Q: The target is a UspA domain-containing protein: MTLAVDMVLVPVDGSEASADAAEYAMTIAERYDADVHVLYVVGDSVARGIEGGDLDRTDIADETLQYVEKIAALADDPDRVQCSMAYGYSTVRKTHHPGSVVLDTAEDLDVDFVVIPRESTTGGQGDVLEKVAEYVLLYASQPVLSV

The starting nanobody is: AVQLQASGGGFVQPGGSLRLSCAASGFSISIFTMGWFRQAPGKEREFVSAINHNGKKTYYADSVKGRFTISRDNSKNTVYLQMNSLRAEDTATYYCARITTPNPAYFNDDLGIDVWGQGTQVTVSS

A: The structures and binding effects discussed here are all computed predictions, not laboratory measurements.

Q: The first step mutates the binder with Ile31Leu/Asn54Asp/Tyr106Gln. Ile31 in CDR1 touches target Ala72 and Cys83, Asn54 in CDR2 grazes target Asp35 and Asp79, and Tyr106 in CDR3 hydrogen-bonds to target Arg93. True or false: predicted binding changes very little.

A: True, so the parent sequence stays. Leu31 keeps a backbone hydrogen bond with target Cys83 and also reaches Glu69 and Val81, while Asp54 and Gln106 make no lasting contact. The bond to Arg93 seems dispensable.

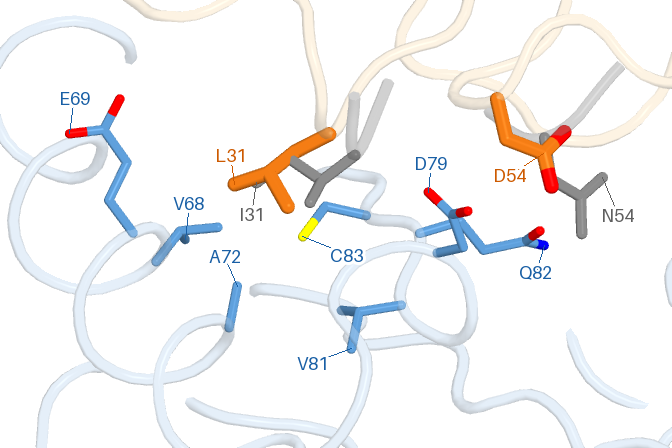
Ile31Leu and Asn54Asp near target Glu69, Ala72, Asp79 and Cys83, with old side chains gray, new ones orange and target residues blue. In every panel, a dashed line is a polar contact in that particular model; the text goes by what most predictions agree on, which may be fewer bonds.

Q: Would I regret ordering Ser28Thr/Thr100Asp? Ser28 in CDR1 skims target Glu69, and Thr100 in CDR3 lies against target Met85, pairing backbones with it.

A: Probably; predicted binding gets worse. Thr28 behaves like the serine, and Asp100 keeps the pairing and adds a salt bridge to target Arg57. The contacts don't explain the loss, though a charge beside nonpolar Met85 may be costly.

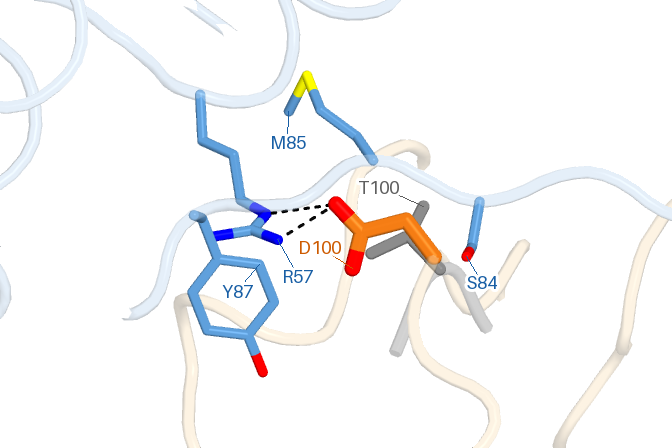
Thr100Asp beside target Arg57, Met85 and Tyr87.

Q: Is Tyr106Leu/Leu111Gly expected to enhance or reduce affinity? Both sit in CDR3, Tyr106 against target Arg93 and Leu111 against target Arg57.

A: It is expected to do neither, and the parent sequence stands. Leu106 only brushes target Thr91, while Gly111 retains a backbone hydrogen bond to target Arg57. Neither original side chain appears essential.

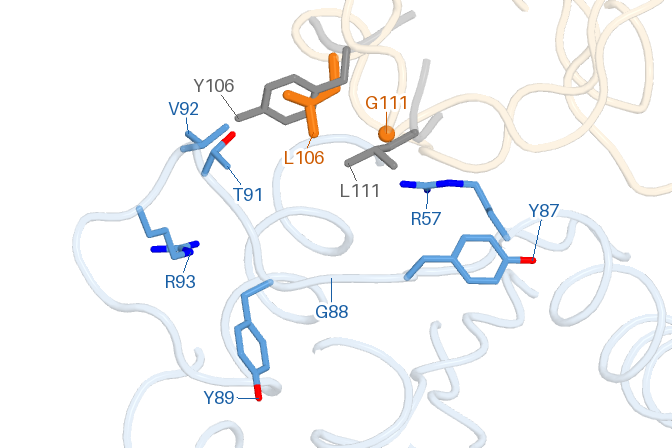
Tyr106Leu/Leu111Gly near target Arg57, Thr91 and Arg93.

Q: Asp114 in CDR3 rests on Ala61 in a target helix. True or false: Asp114Phe makes little difference.

A: False; predicted binding improves, and this becomes the parent sequence. Phe114 has no persistent target contact, so the cause is unclear. It may be indirect, since binder Ile113 now meets target Met85 and binder His53 gains a backbone hydrogen bond to target Gln82.

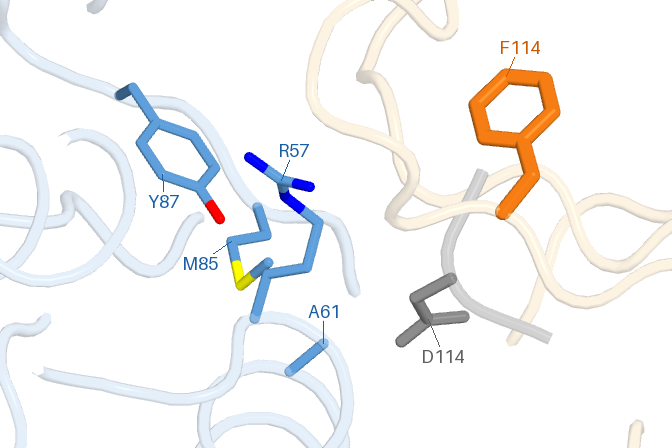
Asp114Phe with target Arg57, Ala61, Met85 and Tyr87.

Q: Is Phe107Tyr/Leu111Ser an order I'd regret? Phe107 in CDR3 has no regular partner, and Leu111 now leans on target Tyr87 while its backbone bonds to Arg57.

A: Not really; modelled binding is about the same, so neither mutation is kept. Tyr107 finds no partner either. Ser111 preserves the backbone bond, which presumably needs no particular side chain.

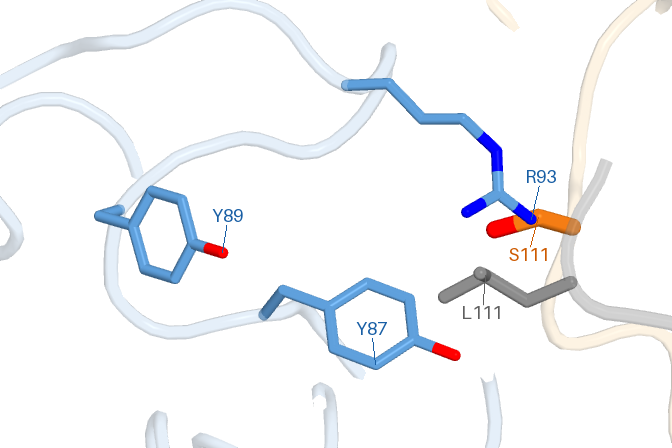
Leu111Ser near target Tyr87, Tyr89 and Arg93.

Q: Should Ser30Arg/Leu111Glu raise or lower affinity? Ser30 in CDR1 just reaches target Val81, and Leu111 still contacts target Arg57 and Tyr87.

A: It is expected to raise it, and both mutations carry forward. Arg30 lies against target Pro78 and forms a salt bridge with Asp79. Glu111 engages a target loop, hydrogen-bonding to Ser90, touching Val92 and pairing with Arg93. Complementary charges probably help, though neither mutation can be credited alone.

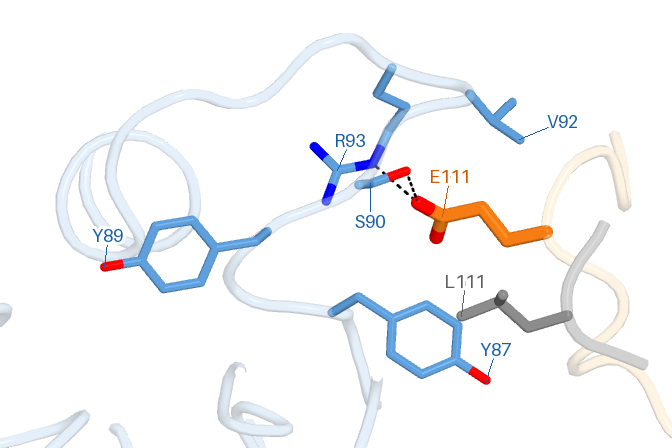
Leu111Glu among target Tyr87, Ser90, Val92 and Arg93.

Q: In CDR3, Pro102 nestles against target Leu39, Ser84 and Thr105, and Asp110 grazes target Val92. True or false: Pro102Asn/Asp110Trp hardly alters binding.

A: False; predicted binding deteriorates, and the pair is dropped. Asn102 hydrogen-bonds to target Ser84 but gives up Leu39 and Thr105, while Trp110 bonds to target Arg57 through its backbone. Proline's compact, rigid ring may suit this patch better, although the tryptophan could share the blame.

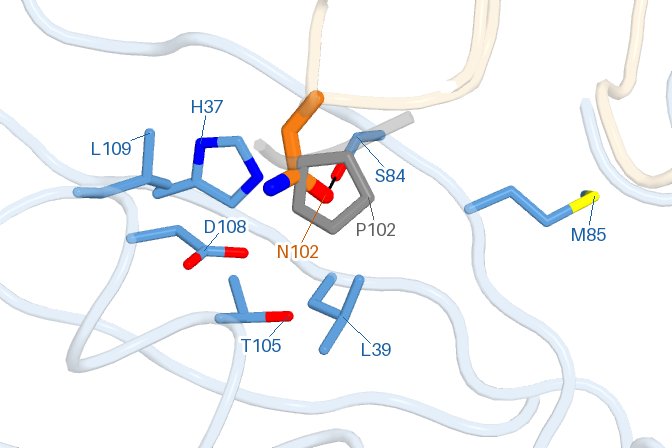
Pro102Asn facing target Leu39, Ser84, Thr105 and Asp108.

Q: Would I be sorry to order Ile31Met/Phe32Met/Thr100Tyr? Ile31 touches target Glu69, Ala72 and Cys83, its neighbor Phe32 touches target Leu65 and Cys83, and Thr100 pairs with target Met85.

A: No, predicted binding improves, giving a new parent sequence. Met31 spreads over target Val68, Glu69, Ala72 and Val81, and Met32 keeps the phenylalanine's partners. Tyr100 holds target Met85, adds contact with Ala61 and Cys83, and hydrogen-bonds to the Ala61 backbone. Bridging the target's strand and helix plausibly helps, but this step doesn't separate the mutations.

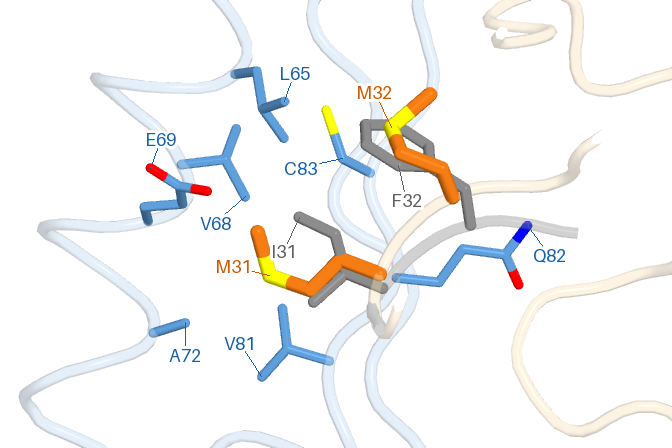
Ile31Met and Phe32Met against target Leu65, Val68, Ala72 and Cys83.

Q: Is Thr33Tyr/Tyr100His/Ile113Val likely to enhance or reduce affinity? Thr33 in CDR1 hydrogen-bonds to target Gln82, Tyr100 makes that bridge, and Ile113 in CDR3 contacts target Arg57, Met85 and Tyr87.

A: It is expected to reduce it, so the parent sequence holds. Tyr33 loses the bond to target Gln82, His100 loses the one to target Ala61, and Val113 scarcely reaches target Met85. Any of these losses could contribute.

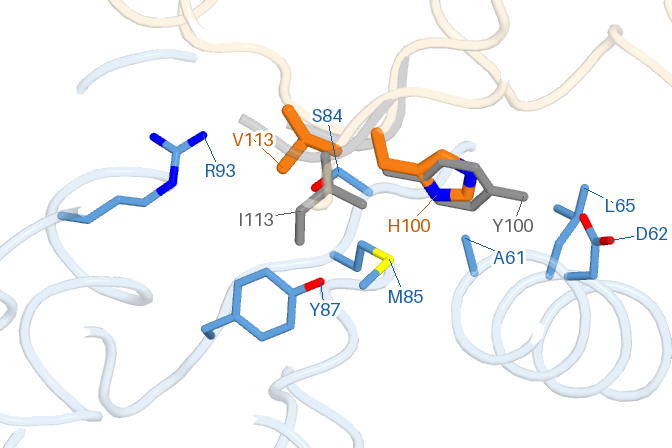
Tyr100His and Ile113Val near target Ala61, Met85 and Tyr87.

Q: The backbone of Gly112 in CDR3 hydrogen-bonds to target Arg57. True or false: Gly112Asp leaves binding much as it is.

A: False; predicted binding deteriorates sharply, and glycine stays. Asp112 gains a salt bridge with target Arg93, but the Arg57 bond disappears and binder Tyr100 loses touch with target Cys83. The loop may need a backbone shape that glycine adopts most easily.

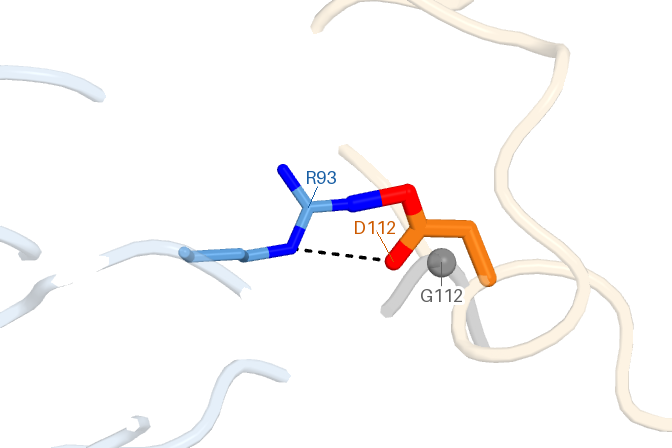
Gly112Asp beside target Arg93.

Q: Would I regret the reversion Met31Ile? Met31 covers target Val68, Glu69, Ala72 and Val81 and pairs backbones with Cys83.

A: No, it improves computed binding and joins the parent sequence. Ile31 keeps the pairing and trades target Ala72 for side-on contact with Leu65 and Cys83, while binder Arg98 also meets Leu65. The branched side chain seems to fit better between helix and strand, suggesting that the earlier triple mutation owes its gain to position 32, position 100 or both.

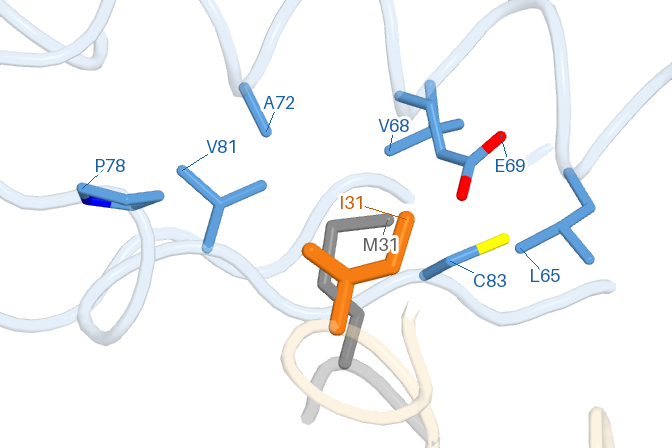
Met31Ile among target Leu65, Val68, Val81 and Cys83.

Q: Is Arg30Ser/Tyr100Asn expected to strengthen or weaken binding? Arg30 engages target Pro78 and Asp79, and Tyr100 spans target Ala61, Cys83 and Met85.

A: It is expected to weaken it greatly, and is discarded. Ser30 makes no stable contact, and Asn100 retains only target Met85. Losing the salt bridge and losing the ring's reach may both matter.

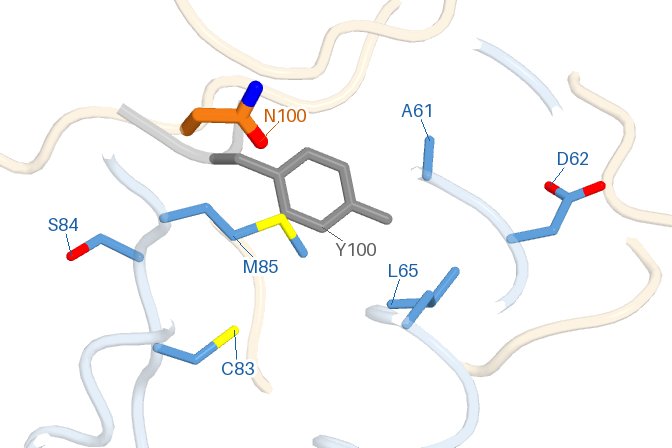
Tyr100Asn with target Ala61, Cys83 and Met85.

Q: Tyr100Thr/Tyr106Leu replaces that same bridging tyrosine and the one resting on target Arg93. True or false: binding barely moves.

A: False; modelled binding falls steeply, so both tyrosines remain. Thr100 holds target Met85 but misses Ala61 and Cys83, and Leu106 only skims target Asp108. Position 100 is the likelier cause, as Leu106 is tolerated in an earlier pair.

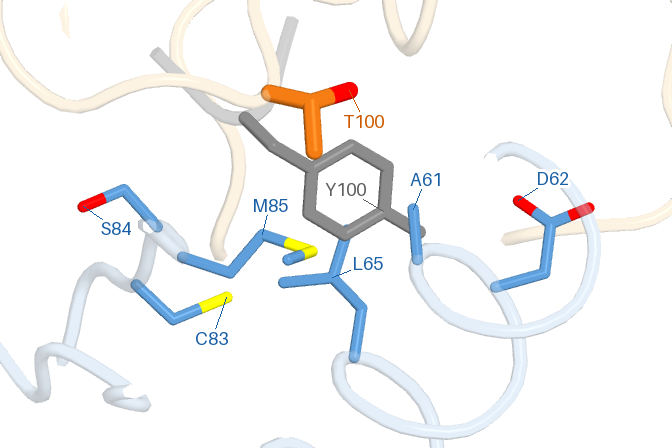
Tyr100Thr near target Ala61, Leu65, Cys83 and Met85.

Q: Would I regret Tyr106Asp alone, given that ring's contact with target Arg93?

A: Not really; predicted binding is essentially unchanged, and the parent sequence stays. Asp106 has no consistent partner, even with the arginine nearby. Position 106 seems to contribute little, which further implicates Tyr100Thr in the previous step.

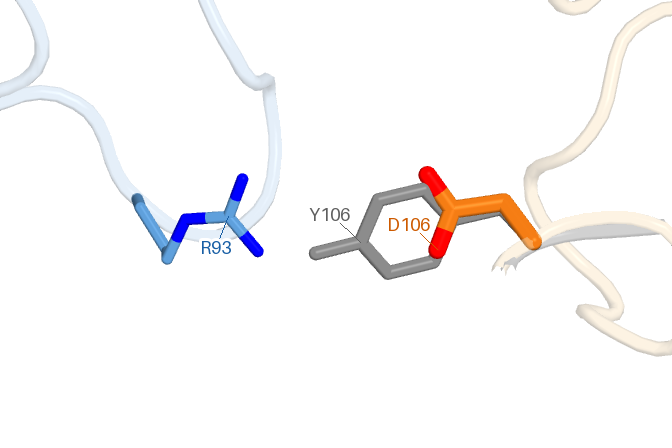
Tyr106Asp near target Arg93.

Q: Ile113 sits against target Met85 and Tyr87. Should Ile113Leu enhance or reduce affinity?

A: It is expected to reduce it substantially, so isoleucine is retained. Leu113 leaves both partners and merely brushes target Arg57, while binder Met32 and Tyr100 lose target Cys83. The two side chains are the same size, so the position of the branch probably matters.

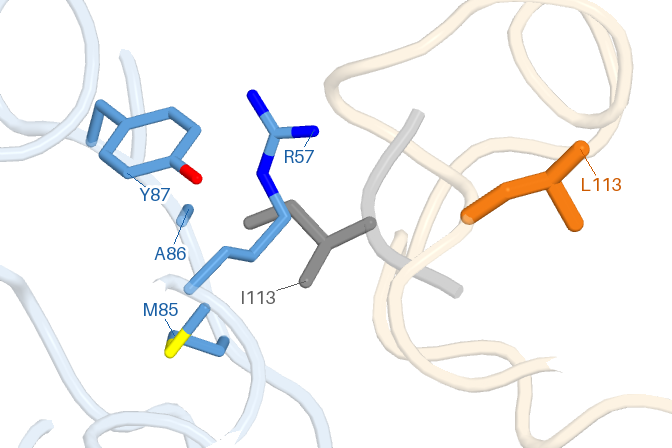
Ile113Leu beside target Arg57, Met85 and Tyr87.

Q: Ile31 is wedged between the target helix around Leu65 and the strand around Cys83, and Tyr100 bonds to target Ala61. True or false: Ile31Met/Tyr100Trp has little effect.

A: False; predicted binding is far worse, and neither is adopted. Met31 again gives up target Leu65. Trp100 reaches target Thr64, Leu65 and Ser84 but lacks the Ala61 hydrogen bond and the Cys83 contact. The larger ring may fit poorly, but Met31 is already disfavored on its own, so tryptophan's share is uncertain.

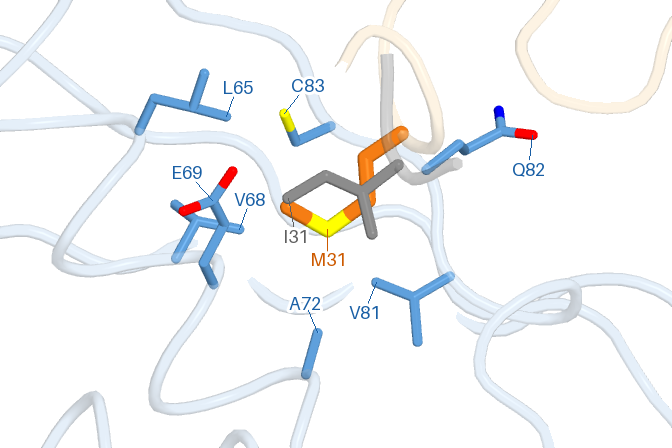
Ile31Met among target Leu65, Val68, Ala72, Gln82 and Cys83.

Q: Is Arg98Val one I'd regret ordering? Arg98 in CDR3 forms a salt bridge with target Asp62 and lies along Leu65.

A: Probably; predicted binding gets much worse, so arginine stays. Val98 has no sustained target contact, and the nanobody shifts, breaking the salt bridge from its Arg30 to target Asp79. Arg98 likely helps anchor it on the helix.

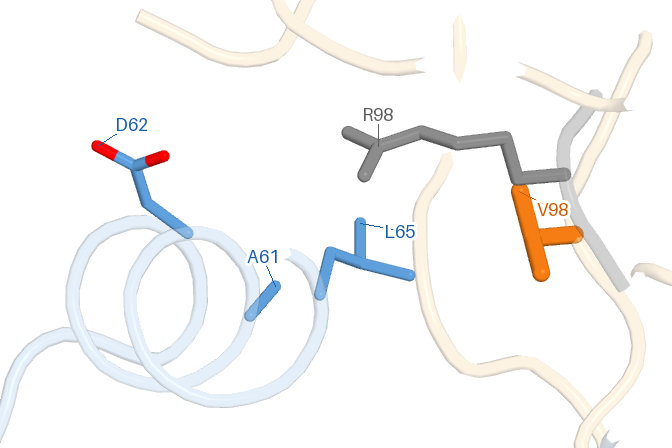
Arg98Val opposite target Ala61, Asp62 and Leu65.

Q: Which design comes out best?

A: The parent sequence reached with Met31Ile, which is predicted to bind far better than the start and has a confidently modelled interface. It carries Ser30Arg/Phe32Met/Thr100Tyr/Leu111Glu/Asp114Phe: AVQLQASGGGFVQPGGSLRLSCAASGFSIRIMTMGWFRQAPGKEREFVSAINHNGKKTYYADSVKGRFTISRDNSKNTVYLQMNSLRAEDTATYYCARIYTPNPAYFNDDEGIFVWGQGTQVTVSS

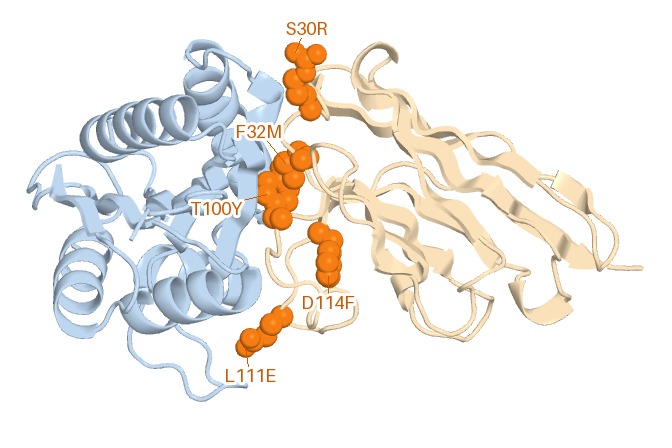
The final complex, with the target pale blue, the binder pale orange and side chains that differ from the start as orange spheres.

Q: What does this target want from a binder?

A: The predictions favor backbone pairing from binder positions 31 and 100 to target Cys83 and Met85, surrounded by closely fitted nonpolar side chains. That means isoleucine over methionine at 31, a tyrosine at 100 that reaches target Ala61, and isoleucine at 113 against target Met85 and Tyr87. Around this core they favor complementary charges: most clearly Arg98 for target Asp62 and, as a pair, Arg30 and Glu111 for target Asp79 and Arg93. Phenylalanine is preferred to aspartate at 114 for unclear reasons, while position 106 tolerates variety.

They disfavor aspartate in place of Gly112, leucine at 113, valine at 98, and probably a smaller residue at 100 or the loss of Pro102. An added salt bridge is not enough to improve predicted binding when it disturbs the fit of the core.